The binder covers a surface of the Actinomycetes TfoX N-terminal domain-containing protein that is built mostly from strands and their connecting loops. Methionines, leucines and aromatic rings make up much of it, alongside several arginines.

Target sequence: MVFDDQLAARVREALADQSGVTEKRMFGGLAWLVHGHMAVVALNGGGLMVRVARADHEMMLAEPGTATMVMRSRPLRGWITVAEQACATRSDLVTWVRRGLTYALTLPGR

Starting design, a helical 72-residue minibinder: EEEEEAMEDMLRFFEDEENQAFLIQLVKNGYKPKDLSPKQKESYEKFKEIAKKYPPEFTLLFLDFFKHLLNN

Predicted complex (target, then binder):
């Protein structure tokens, strides 16, 4: 709980200049939606889940500390799990948050 | 490719607060649609409209994904 509060504060700071951000407390973490589209989740256990274009998924796995969530022996494309150590610095965190933000902004507005 | 389309539809459904409340209630009740408020019944109808577009295993995949997030 306390650990997740620190991660949430870091994500909020990285998103401070973006309009249209909504924060929703959810299962296993805290989610940020950008213009109604889920972009980033700060996980209770530490680290992030970041939404990316499915076409970019394999390229993003080349980054250190990333993984694909596997459900029923199938990869869940379009969501990258980013380990806590891979977003430990401010620069790395901002990079990953902006990747999720960038993808969410490509989706049709409602 | 049907799986990716199904997941996207379900994530759009999931982004709505009333739909989230419905999904939490559904998982709490073992995937049974009981004890739904009138607003949750509306969400349930929308959920069924999405689910019928795809093979049922994709609906279960999404519910398992959602339950996983709920338990973490």
């Amino acid at each position: 709980m306390v650990f997740d509060d620190q991660l949430a504060a870091r994500v909020r700071e990285a998103l401070a200049d973006q309009s249209g951000v909504t924060e929703k407390r959810m299962f296993g973490g805290l989610a940020w939606l950008v213009h109604g589209h889920m972009a980033v989740v700060a996980l209770n256990g530490g680290g992030l889940m970041v939404r990316v274009a499915r076409a970019d998924h394999e390229m993003m796995l080349a980054e250190p500390g990333t993984a694909t969530m596997v459900m029923r022996s199938r990869p869940l494309r379009g969501w990258i799990t980013v380990a806590e150590q891979a977003c430990a610095t401010r620069s790395d965190l901002v990079t990953w948050v902006r990747r999720g933000l960038t993808y969410a902004l490509t989706l049709p507005g409602r | 490719e049907e799986e990716e389309e199904a997941m996207e539809d379900m994530l759009r459904f999931f982004e709505d607060e009333e739909n989230q409340a419905f999904l939490i209630q559904l998982v709490k009740n073992g995937y049974k649609p009981k004890d739904l408020s009138p607003k949750q019944k509306e969400s349930y109808e929308k959920f069924k409209e999405i689910a019928k577009k795809y093979p049922p295993e994709f609906t279960l995949l999404f519910l398992d994904f959602f339950k996983h997030l709920l338990n973490n």

All structures and binding changes here are computed predictions, not lab measurements. Every substitution is made in the binder and compared with the current lead, the best design so far.

## Round 1: Gln20 to Gly, Phe66 to His

Gln20 sits in helix 2 and Phe66 in helix 4. The starting design has no reliable placement on the target, so neither has assignable contacts. The double variant shows poorer predicted binding and is dropped. It cannot be placed either, leaving the cause open.

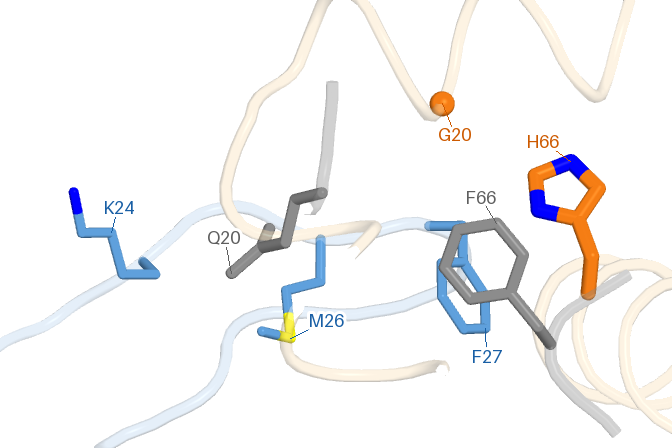
Gln20 to Gly and Phe66 to His near target Lys24, Met26 and Phe27, with old side chains gray, new ones orange and target residues blue. Dashes in these pictures mark polar contacts in a single prediction; a bond that most other predictions lack is treated as absent in the text.

## Round 2: Glu3 to Tyr

Glu3 lies in helix 1, its partners likewise undefined. For Glu3 to Tyr, the predicted call is no difference. The placement remains uncertain, and the starting design stays.

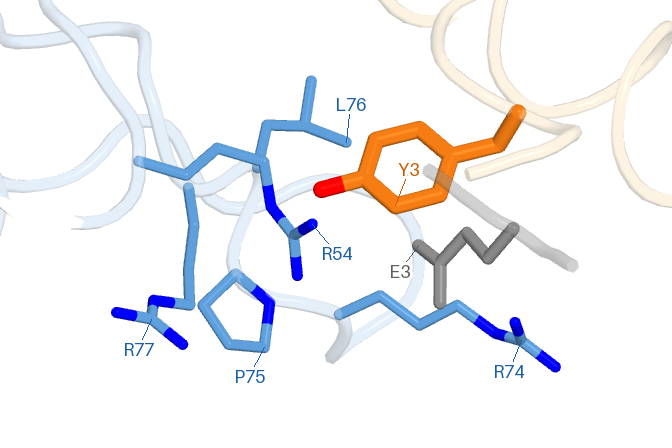
Glu3 to Tyr near target Arg54, Arg74 and Leu76.

## Round 3: Glu8 to His

Glu8 is another helix 1 acid without defined contacts. Consider changing it to His, which tends to worsen modelled binding and is not kept. Losing negative charge near an arginine-rich surface may hurt, but no dependable pose confirms that.

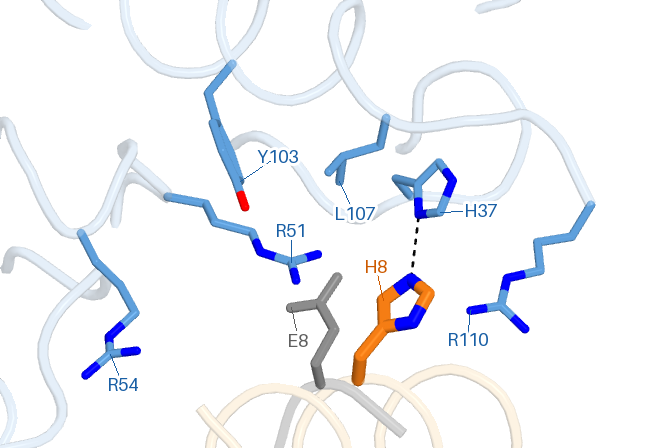
Glu8 to His near target His37, Arg51 and Arg110.

## Round 4: Asp64 to Val

Asp64, in helix 4, also has no assignable partner. What Val does to predicted binding is strengthen it, making this the current lead. The binder now has a credible pose, with Val64 against target Met71. A nonpolar side chain probably suits that methionine better than a carboxylate, which is costly to strip of water.

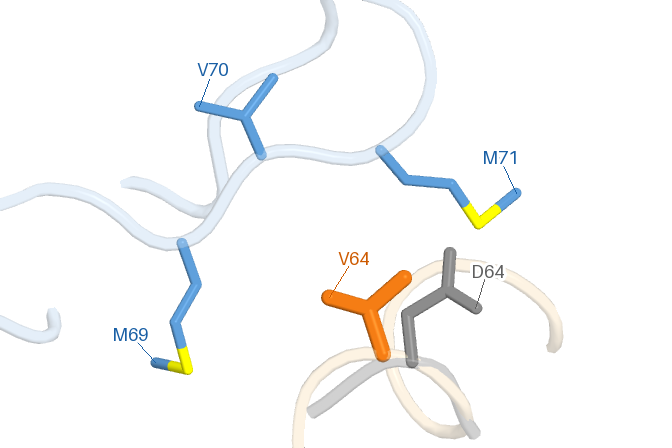
Asp64 to Val, with the designs overlaid, near target Met69, Val70 and Met71.

## Round 5: Arg12 to Lys

Arg12 in helix 1 rests against target Arg110 despite their like charges. With Lys under evaluation, the result is a far looser predicted binder than the current lead, so Arg stays. The variant has no reliable pose. Flat guanidinium groups can stack on each other, which lysine's amine may be unable to mimic.

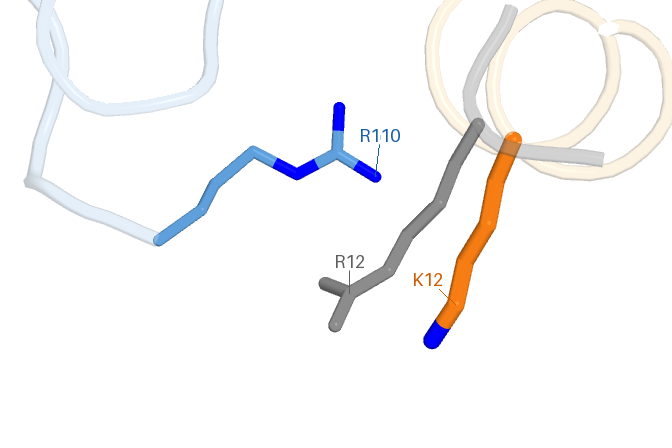
Arg12 to Lys beside target Arg110.

## Round 6: Glu1 to Trp, Gln20 to Tyr

The terminal Glu1 only grazes target Arg54. Gln20 hydrogen-bonds to the target backbone at Arg25 and Phe27, and lies against Met26 and Phe27. This variant shows much poorer predicted binding and is discarded. It loses its defined placement, plausibly because Tyr cannot reproduce the amide's hydrogen bonds, though Trp1 may share the blame.

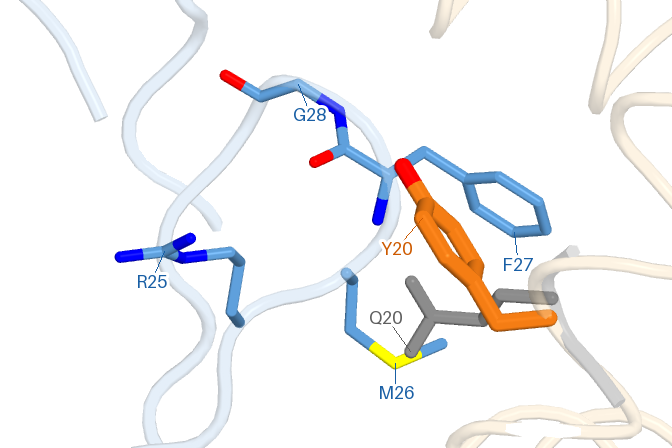
Gln20 to Tyr, with the designs overlaid, near target Arg25, Met26 and Phe27.

## Round 7: His68 to Phe

His68 in helix 4 touches target Leu43, Met49, Met69 and Thr81. For His68 to Phe, the predicted call is far better, and it becomes the current lead.

Phe keeps those neighbours except Met49, so the gain likely reflects a less polar ring on a greasy patch. Elsewhere, binder Glu1 gains a salt bridge to target Arg54, Glu4 a hydrogen bond to target Tyr103, and Leu11 contact with target Trp79.

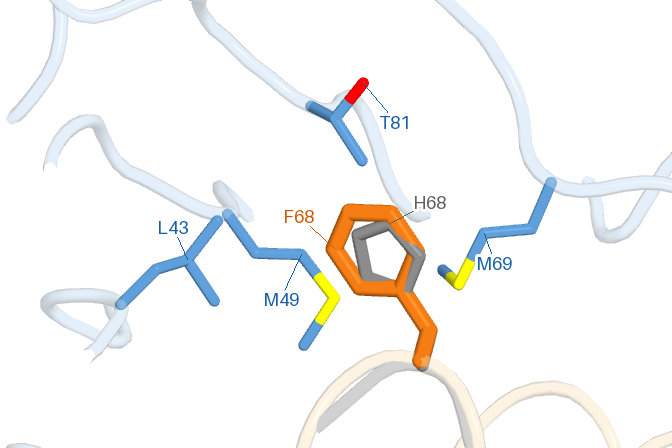
His68 to Phe among target Leu43, Met49, Met69 and Thr81.

## Round 8: Phe68 to Ile

Phe68 spans target Leu43, Met69 and Thr81. Consider Ile here, which worsens predicted binding sharply, so Phe stays. Ile reaches only Met69, and contacts shift elsewhere, with binder Leu69 leaving target Met26. Hydrophobicity alone seems insufficient without the ring's reach.

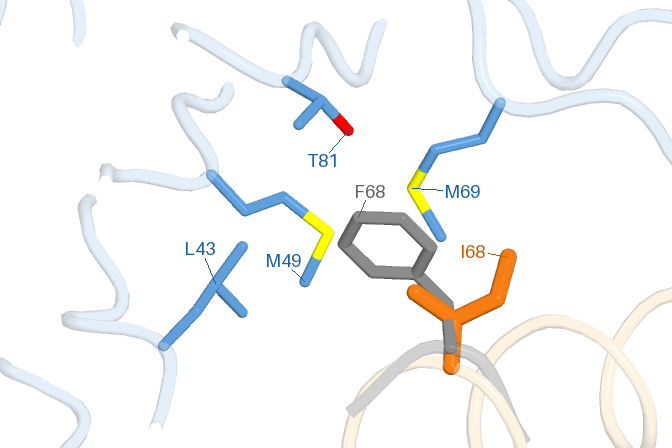
Phe68 to Ile among target Leu43, Met49, Met69 and Thr81.

## Round 9: Glu1 to Asp, Phe66 to Ala

Glu1 forms a salt bridge with target Arg54, and Phe66 leans on target Phe27. What this pair does to computed binding is strengthen it, and both are carried forward.

Asp1 and Ala66 keep the same partners, while binder Glu15 gains a salt bridge to target Arg110 and binder Leu70 meets target Phe27. The smaller Ala may let that ring settle against helix 4, but neither substitution can be credited alone.

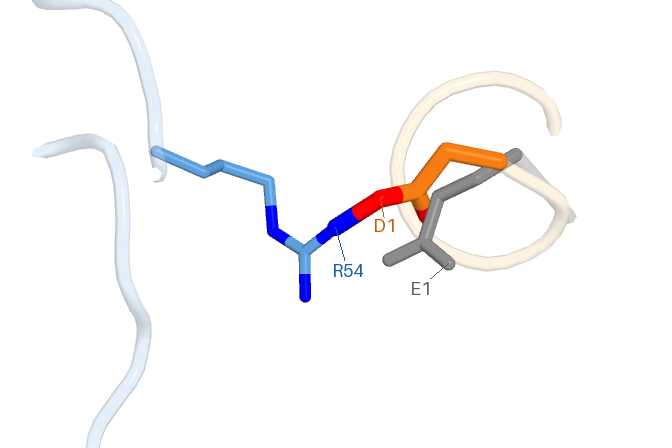
Glu1 to Asp beside target Arg54.

## Round 10: Met7 to Tyr

Met7 in helix 1 nestles against target Leu76 and Trp79. Putting Tyr to the test gives a far looser predicted binder than the current lead, and Met is retained.

Tyr keeps Leu76 and hydrogen-bonds to the backbone of target Arg77, but loses Trp79. Binder Leu61, Phe62 and Leu69 also lose contacts, suggesting that the rigid ring disturbs helix 4's seating where flexible Met fits.

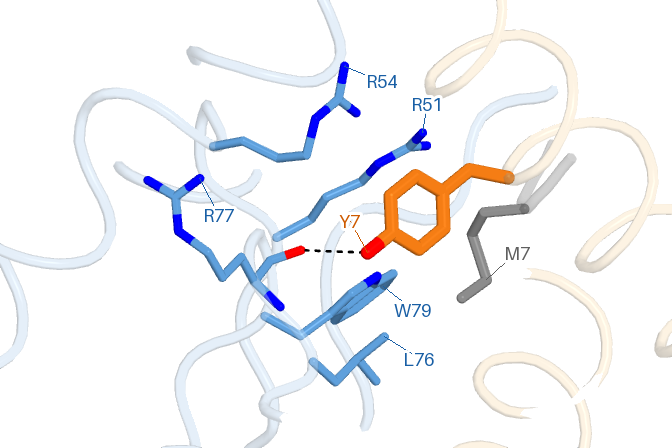
Met7 to Tyr near target Leu76, Arg77 and Trp79.

## Round 11: Asp1 to Met

Asp1 pairs its charge with target Arg54. The Met variant shows essentially unchanged predicted binding and is not adopted. Met lies against Arg54 without a salt bridge, and binder Glu3 stops packing there. An ion pair at a chain end probably contributes little.

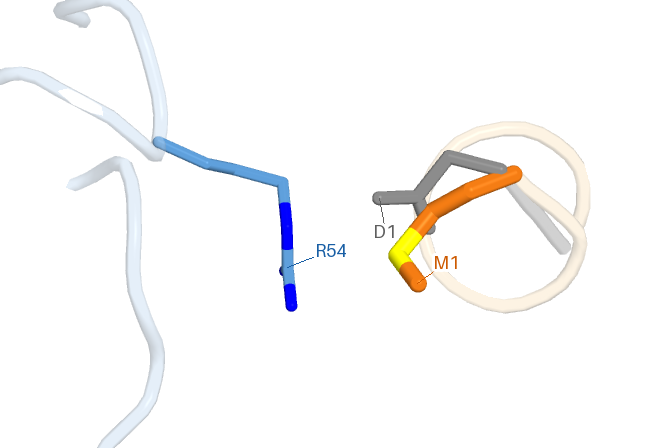
Asp1 to Met beside target Arg54.

## Round 12: Leu61 to Val

Leu61 in helix 4 contacts target Met71, Arg74 and Leu76. For Leu61 to Val, the predicted call is worse, so Leu remains. Val only brushes Arg74 and Leu76, and both it and binder Leu60 are out of touch with Met71. It appears too short for this target loop.

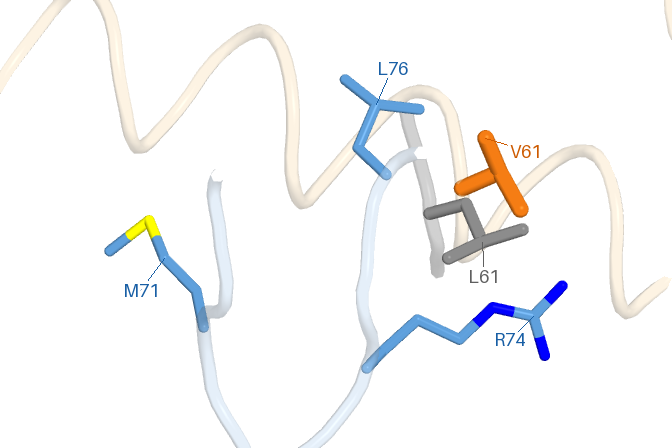
Leu61 to Val near target Met71, Arg74 and Leu76.

## Round 13: Leu23 to Lys

Leu23 in helix 2 sits against target Phe27. Consider Lys in its place, which greatly worsens modelled binding and is rejected. No trustworthy pose remains, likely because a charge replaces part of the ring's nonpolar surroundings.

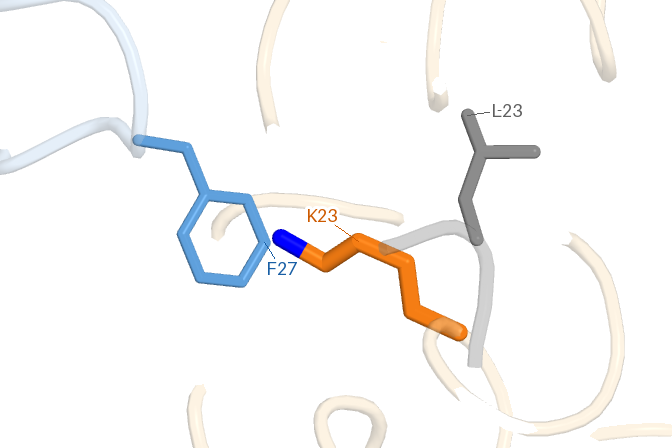
Leu23 to Lys beside target Phe27.

## Round 14: Ala66 to Gly

Ala66 touches target Phe27. What Gly does to predicted binding is weaken it severely, so Ala stays. Gly hardly reaches the ring, binder Phe62 loses its contact with it, and binder Leu70 loses its backbone hydrogen bond to the same residue. Removing the methyl may both leave a gap and loosen helix 4.

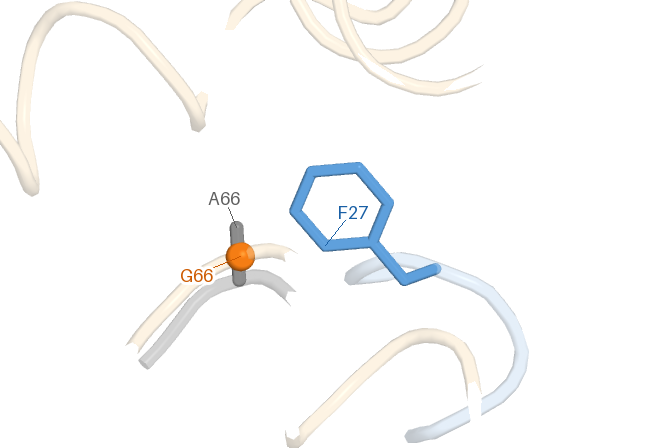
Ala66 to Gly beside target Phe27.

## Round 15: Gln20 to Glu

Gln20 hydrogen-bonds to the target backbone at Arg25 and Phe27. With Glu under evaluation, the binder is predicted to be far looser than the current lead, which stands. The variant cannot be reliably placed. Glu has nearly the same shape, so the likely problem is trading a hydrogen-bond donor for a partly buried charge.

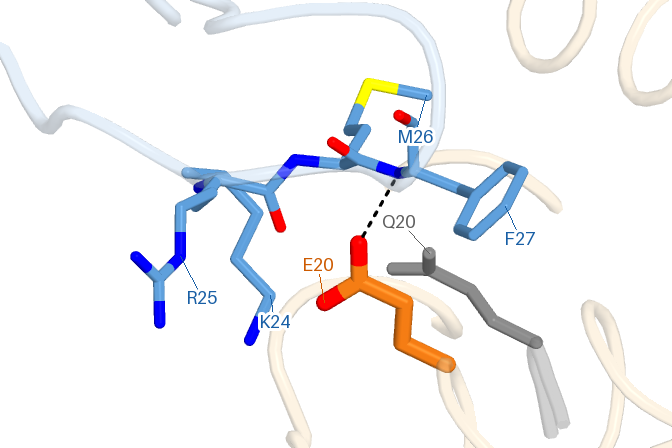
Gln20 to Glu near target Arg25, Met26 and Phe27.

## Round 16: Phe65 to Val

Phe65 in helix 4 covers target Met49, Leu76 and Trp79. The Val variant shows about the same predicted binding, and the current lead is kept.

Val retains Met49 and Trp79. Binder Val64 and Leu69 pick up target Met69 and Val41 respectively, while binder Glu4 and Glu15 lose salt bridges, so gains and losses may cancel.

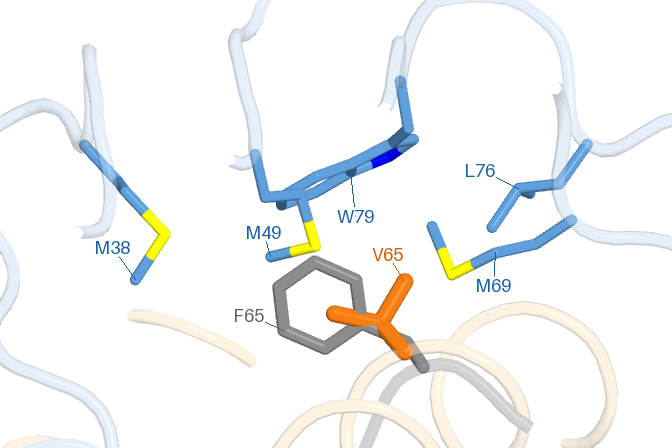
Phe65 to Val near target Met49, Leu76 and Trp79.

## What this target wants

The best design comes from round 9 and carries Glu1 to Asp, Asp64 to Val, Phe66 to Ala and His68 to Phe. Its predicted binding is far better than the starting design's.

Final sequence: DEEEEAMEDMLRFFEDEENQAFLIQLVKNGYKPKDLSPKQKESYEKFKEIAKKYPPEFTLLFLVFAKFLLNN

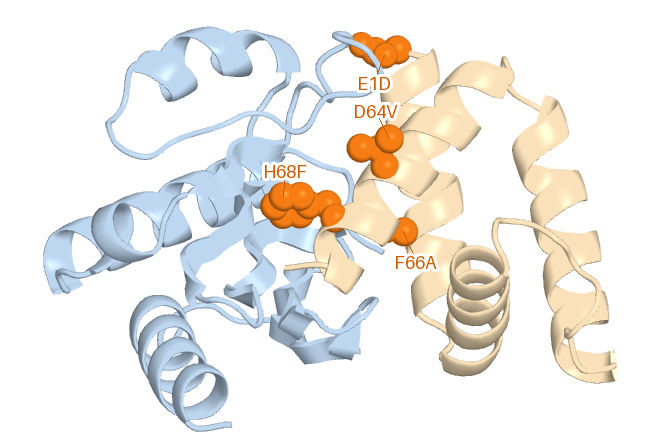
The whole final complex, with the target pale blue, the binder pale orange and side chains that differ from the start as orange spheres.

The predictions favor a snug, nonpolar enclosure for target Phe27, including binder Leu23 and Ala66, with a neutral Gln20 amide holding the adjacent target backbone. Across the target's methionine-rich surface, they favor a binder with Phe at 68, nonpolar Val at 64, Leu's reach at 61 and flexible Met at 7.

Among charged residues, they favor keeping binder Arg12 against target Arg110, and binder Glu8, which in the final model forms salt bridges with target Arg51 and Arg110. Binder positions 1 and 65 look more forgiving, accepting Met and Val respectively.

The binder changes to avoid, on these predictions, are charge at 20 or 23, Gly at 66, shorter branched side chains at 61 or 68, Tyr at 7, His at 8 and Lys at 12.